Mutational analysis of a minibinder against salmon Vps8

The target was vacuolar protein sorting-associated protein 8 homolog isoform X1 from Salmo salar, represented by a sequence that may be a single domain. Its site was mostly helical and hydrophobic, with some loop residues and a few polar and basic side chains.

Target sequence: MMDSVENCLIHLDITSLDIQQVVQMCWDNQLYDAMIYVFNRGMNDYINPMEKLFQVIGPPLREGKALTDEQVVMGNKLLVYISCSLAGRAYPLGDIPEDLVSQVKNQVLVCIRDRFLE

Starting binder, 64 residues: SESFYTEALKALIKFLSIILKATGGDPEVEKIIEALLAVIADETDDEEVQELIAEVRDLIKAAQ

This is the structural model for those sequences.
């Protein structure tokens, strides 16, 4: 079969590519709830999905522009996401592990401060 | 640590004010922001935080 080095590389490559491919497929097809679900449940990553939502609405907000209807929808998702995080819940469903709740709250709030207001 | 968290909550409230203005009074945005403000109000008694919450609530009323 494969030696142990090839098995390690194949495991890393397949796992990373599968997750990245799923995320990219969701993003390209406007399946934003599914994308966030994969980040939260599949990877315990609560910040990267926020950053992707910020890519959509951040520029017009920094320029003082009104949001388009599609951008309002994305803004709503970001606000609900923040609300879930403060309540200890994953998005769109599920709970953040109890031992991570405080850490995730802080990470979400720091992301807003550093990414948008700084 | 509590001071740091309080300052982060102030940052969130300022962000809510910005997105509220940018969405032009969308009722769903207003409802979500009101729910967030209620959560923040329960997190601390900090006077500046409560003043910022009141300011955003006034913005929501003015958009009626």
């Amino acid at each position: 079969m494969m030696d142990s080095v090839e098995n390690c590389l194949i495991h890393l490559d397949i796992t990373s590519l599968d997750i990245q491919q799923v995320v990219q497929m969701c993003w390209d097809n406007q399946l934003y709830d599914a994308m966030i679900y994969v980040f939260n449940r599949g990877m315990n990553d609560y910040i990267n999905p926020m950053e992707k939502l910020f890519q959509v609405i951040g520029p017009p907000l920094r320029e003082g522009k009104a949001l388009t209807d599609e951008q309002v929808v994305m803004g709503n998702k970001l606000l609900v996401y923040i609300s879930c995080s403060l309540a200890g819940r994953a998005y769109p469903l599920g709970d953040i592990p109890e031992d991570l709740v405080s850490q995730v709250k802080n990470q979400v709030l720091v992301c807003i401060r550093d990414r948008f207001l700084e | 640590s509590e001071s740091f968290y309080t300052e982060a909550l102030k940052a969130l409230i300022k962000f809510l004010s910005i997105i509220l203005k940018a969405t032009g009074g969308d009722p769903e945005v207003e409802k979500i922001i009101e729910a967030l403000l209620a959560v923040i109000a329960d997190e601390t008694d900090d006077e500046e935080v409560q003043e910022l919450i009141a300011e955003v609530r006034d913005l929501i009323k003015a958009a009626q």

All structures and binding effects were model predictions and may differ from what experiments would find. Each step mutated the working design, meaning the best binder so far, and was compared with it.

The first step, Phe15Thr, altered a residue in the binder's first helix that lay against target Phe54, Leu78, Ile112 and Phe116. With threonine present, the binder's hold was predicted to loosen greatly, and the mutation was discarded. The variant could not be placed reliably on the target, perhaps because a small polar residue left this hydrophobic pocket unfilled.

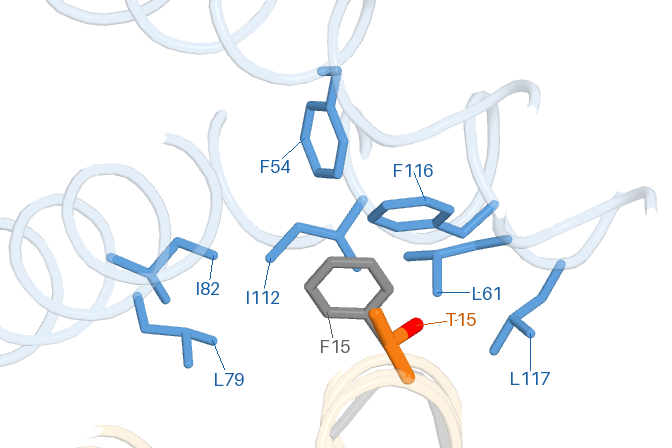
Phe15Thr near target Phe54, Ile112 and Phe116, with the old side chain gray, the new one orange and target residues blue. Each close-up shows one of several predicted models, with close polar atoms joined by dashes; a bond that most other predictions lack is treated as absent in the text.

In the second helix, Val39Leu replaced a valine that touched target Leu86. The variant's modelled grip tightened, and it became the working design. Leucine met target Ser83 instead, and its longer reach or greater helical preference may have helped.

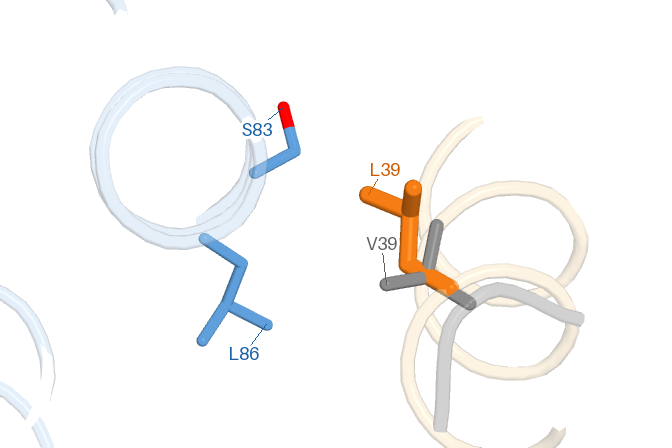
Val39Leu with target Ser83 and Leu86.

Phe15Met returned to the pocket phenylalanine, which now also touched target Leu61. In brief, the prediction was far worse, and Phe15 stayed. No dependable binding arrangement emerged, suggesting that a flexible hydrophobic chain could not substitute for the ring.

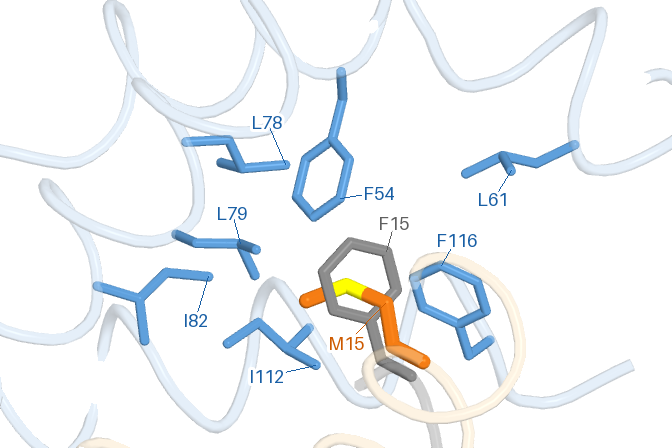
Phe15Met among target Phe54, Leu61, Leu78, Ile112 and Phe116.

Tyr5Phe removed the hydroxyl from a first-helix residue resting on target Leu109. Introducing it was predicted to lower binding sharply, so tyrosine remained. Phenylalanine still touched Leu109, and the contacts did not explain the loss.

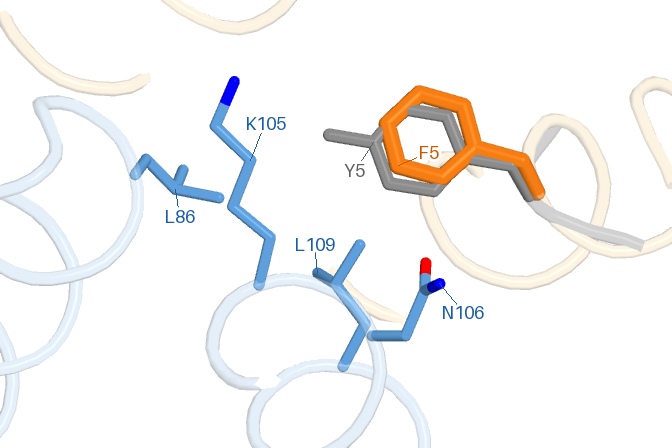
Tyr5Phe near target Leu86, Lys105, Asn106 and Leu109.

Glu28Val changed a residue early in the second helix that only grazed target Asn76. In the modelled complex this was an affinity-reducing change, and it was dropped. Valine likewise brushed Asn76, while binder Asp26 lost contact with target Val72. Glutamate may have better suited the start of a helix, where negative charge is often stabilizing.

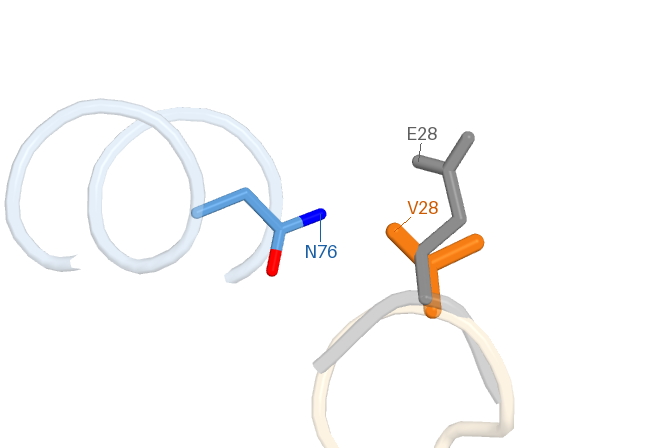
Glu28Val beside target Asn76.

Ala35Ile enlarged a second-helix residue that had no consistent contact with the target. With isoleucine in place, the predicted hold tightened greatly, and the mutation joined Val39Leu in the working design. Ile35 made no lasting contact either, although binder Leu39 gained target Leu86 and binder Ile32 lost target Asn76. The benefit may have been indirect, through altered seating of the helix.

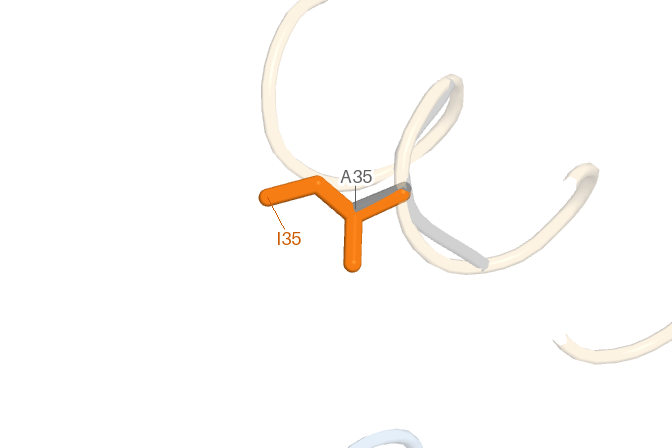
Ala35Ile, with no target residue close enough to be drawn.

Phe15Trp enlarged the ring lying among target Phe54, Leu61, Leu78, Ile112 and Phe116. The computed grip loosened greatly, and phenylalanine was retained. Tryptophan lost Leu61 but reached target Leu79, Ile82 and Leu117. Its wider contacts probably came at the cost of a poorer fit.

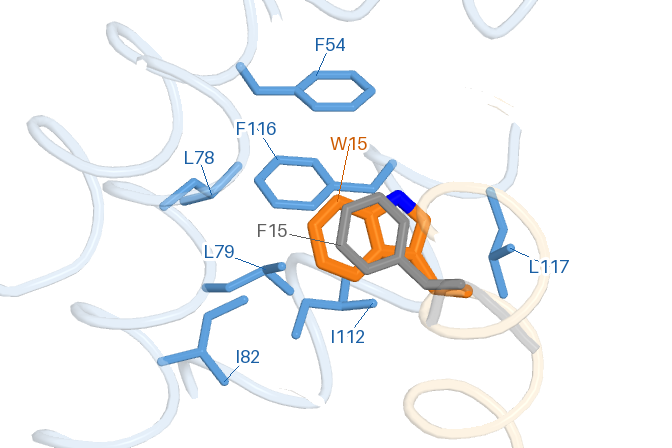
Phe15Trp among target Phe54, Leu79, Ile82, Phe116 and Leu117.

Phe15Asp put a carboxylate in place of the same ring and its hydrophobic contacts. The predicted result, put simply, was far worse, and the working design stood. The variant had no credible placement, consistent with the cost of burying a charge in a nonpolar pocket.

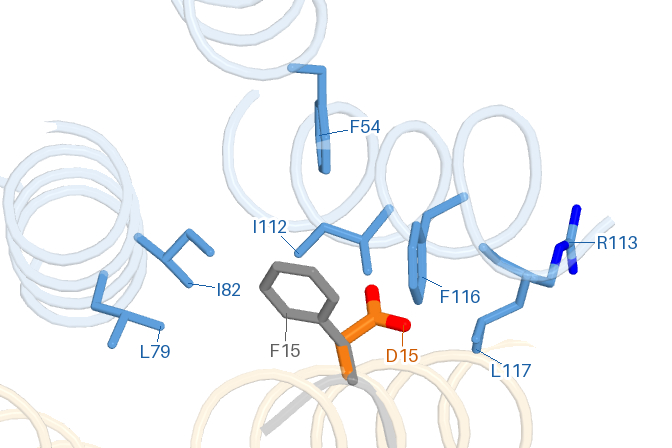
Phe15Asp laid onto the earlier design's pose, near target Phe54, Ile112 and Phe116.

Glu28Trp revisited the glutamate at the fringe of target Asn76. Introducing tryptophan lowered predicted binding substantially, and it was not kept. Despite its size it only skimmed Asn76, so it probably sacrificed a useful charge for no additional packing.

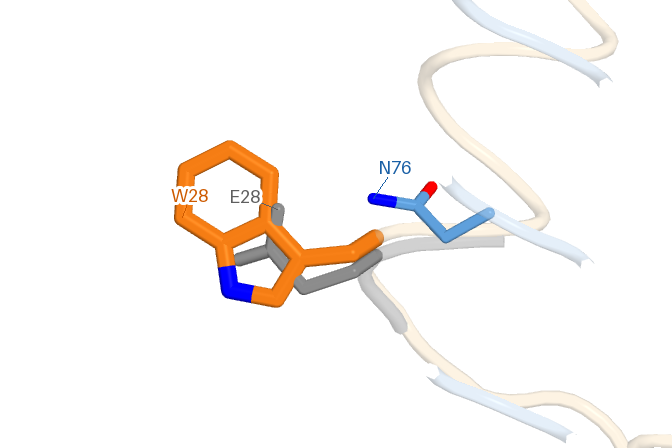
Glu28Trp beside target Asn76.

Ile19Ala shortened a first-helix side chain that sat against target Gly75 and Leu79. For the complex, this was computed to be a strongly affinity-reducing change, and it was rejected. Alanine maintained no target contact, presumably leaving a gap.

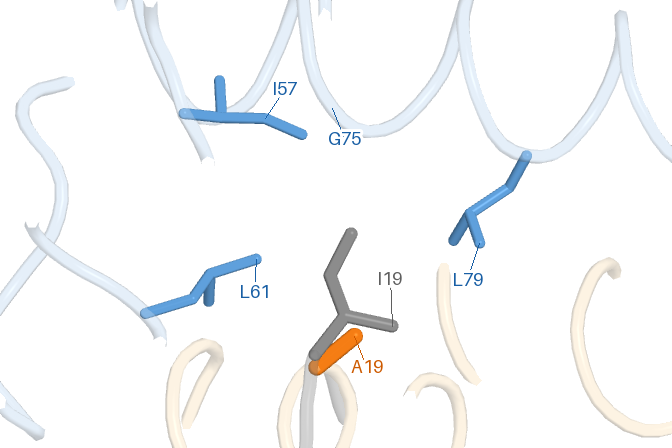
Ile19Ala near target Ile57, Leu61, Gly75 and Leu79.

Ile19Phe exchanged the same isoleucine, over target Gly75 and Leu79, for an aromatic residue. With phenylalanine present, the hold was expected to tighten, and the mutation was carried forward. The ring kept both contacts and added target Leu67, plausibly filling space beside the glycine. Binder Phe15 and Leu16 also gained target Leu79, and binder Leu12 shifted from target Leu109 to Ile112. Binder Leu9 and Ala11 lost target Leu109 and Arg113, respectively.

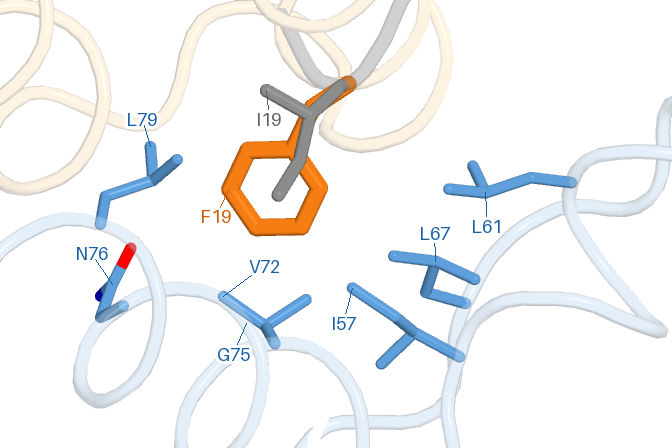
Ile19Phe with target Leu67, Gly75 and Leu79.

Phe4Glu replaced a ring near the binder's amino terminus that covered target Leu109, Val110 and Arg113. The predicted grip loosened, and the mutation was set aside. Glutamate scarcely reached Arg113, although binder Leu9, Ala11 and Leu12 recovered their earlier contacts. Hydrophobic coverage seemed to matter more here than complementary charge.

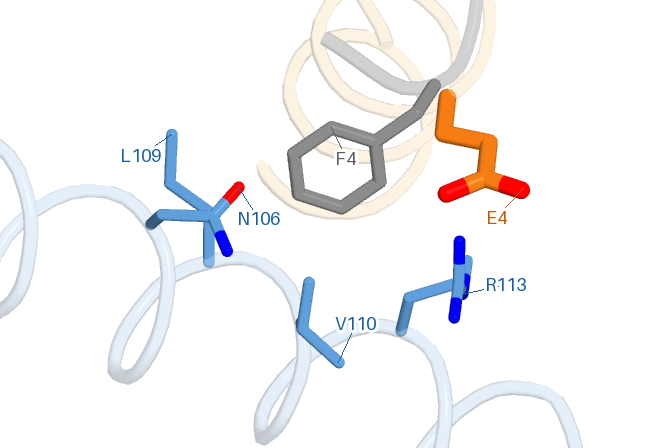
Phe4Glu near target Leu109, Val110 and Arg113.

Ala8Asp placed an acid one turn further along, where alanine touched target Leu109. In a word, the prediction was worse, and alanine stayed. Aspartate kept Leu109 and formed a salt bridge with target Arg113, and the same earlier contacts returned, but binder Phe4 lost target Val110. The bridge probably did not repay the cost of placing a charged, poorly helix-forming residue against leucine.

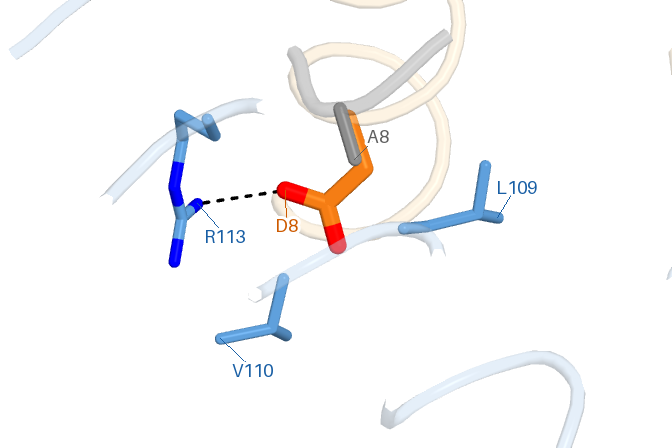
Ala8Asp with target Leu109, Val110 and Arg113.

Phe4Trp enlarged the ring over target Leu109, Val110 and Arg113. Introducing it was predicted to raise binding, and it entered the working design. Tryptophan kept Val110 and exchanged the others for target Asn106. Binder Leu9 regained target Leu109, and binder Ala22 recovered a backbone hydrogen bond with target Leu67. The broader ring may have helped seat the whole helix.

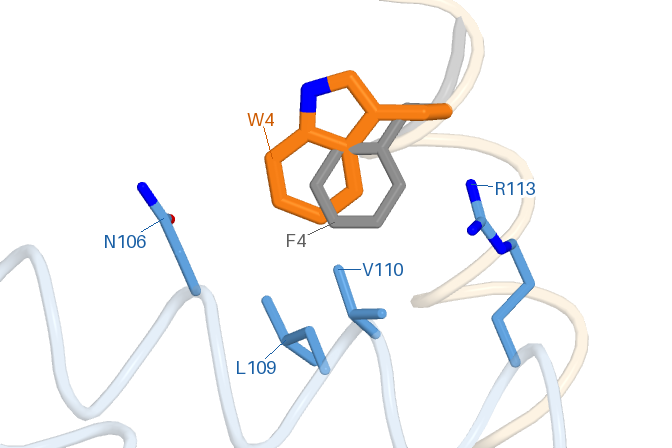
Phe4Trp with target Asn106, Leu109, Val110 and Arg113.

Phe19Met replaced a ring that by then touched target Ile57, Leu67, Gly75 and Leu79. In the modelled complex the change was roughly affinity-neutral, so Phe19 remained. Methionine traded Leu67 for target Leu61 as neighbouring contacts rearranged, suggesting that this position needed hydrophobic reach more than aromaticity.

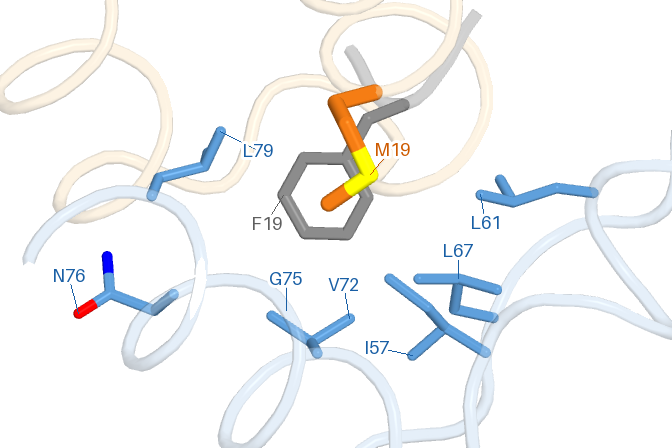
Phe19Met among target Ile57, Leu61, Leu67, Gly75 and Leu79.

Glu7Met altered a first-helix residue with no persistent target contact. With methionine present, the predicted hold stayed about the same, and glutamate was kept. Methionine lay against target Arg113 and binder Ala11 gained target Leu117, but these contacts were perhaps too peripheral to matter.

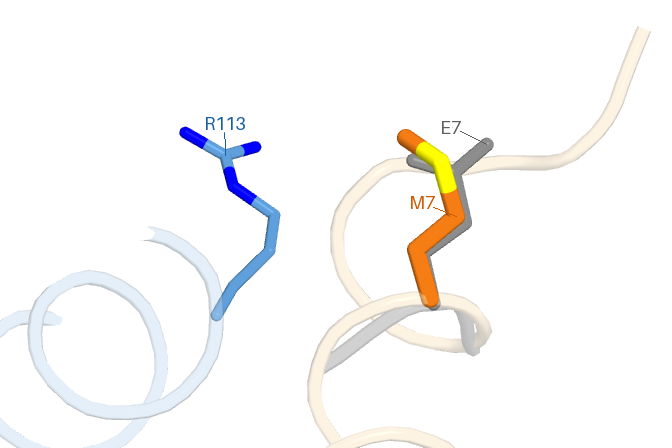
Glu7Met beside target Arg113.

The best design overall combined Phe4Trp, Ile19Phe, Ala35Ile and Val39Leu. It was predicted to bind far better than the starting binder, and its interface was modelled with confidence.

Final sequence: SESWYTEALKALIKFLSIFLKATGGDPEVEKIIEILLALIADETDDEEVQELIAEVRDLIKAAQ

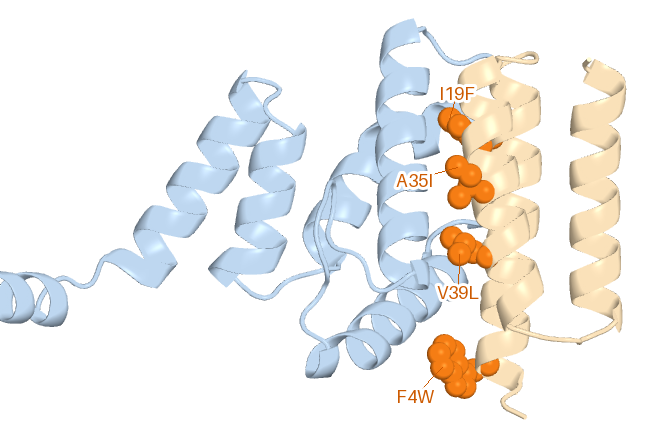
The whole final complex, with the target pale blue, the binder pale orange and side chains that differ from the start as orange spheres.

Taken together, the predictions favored a hydrophobic interface centred on binder positions 15 and 19. Position 15 needed phenylalanine, as smaller, larger, flexible and charged replacements all fared far worse, whereas position 19 preferred a long hydrophobic residue, either phenylalanine or methionine. They also favored tryptophan at 4, tyrosine at 5, leucine at 39 and, apparently indirectly, isoleucine at 35. Binder Leu12, Ile32 and Leu36 supplied further packing, and binder Glu43 formed a salt bridge with target Lys105, although none of these was varied. The changes to avoid, on these predictions, were acids at 4, 8 or 15, truncation at 19 and hydrophobic replacement of Glu28.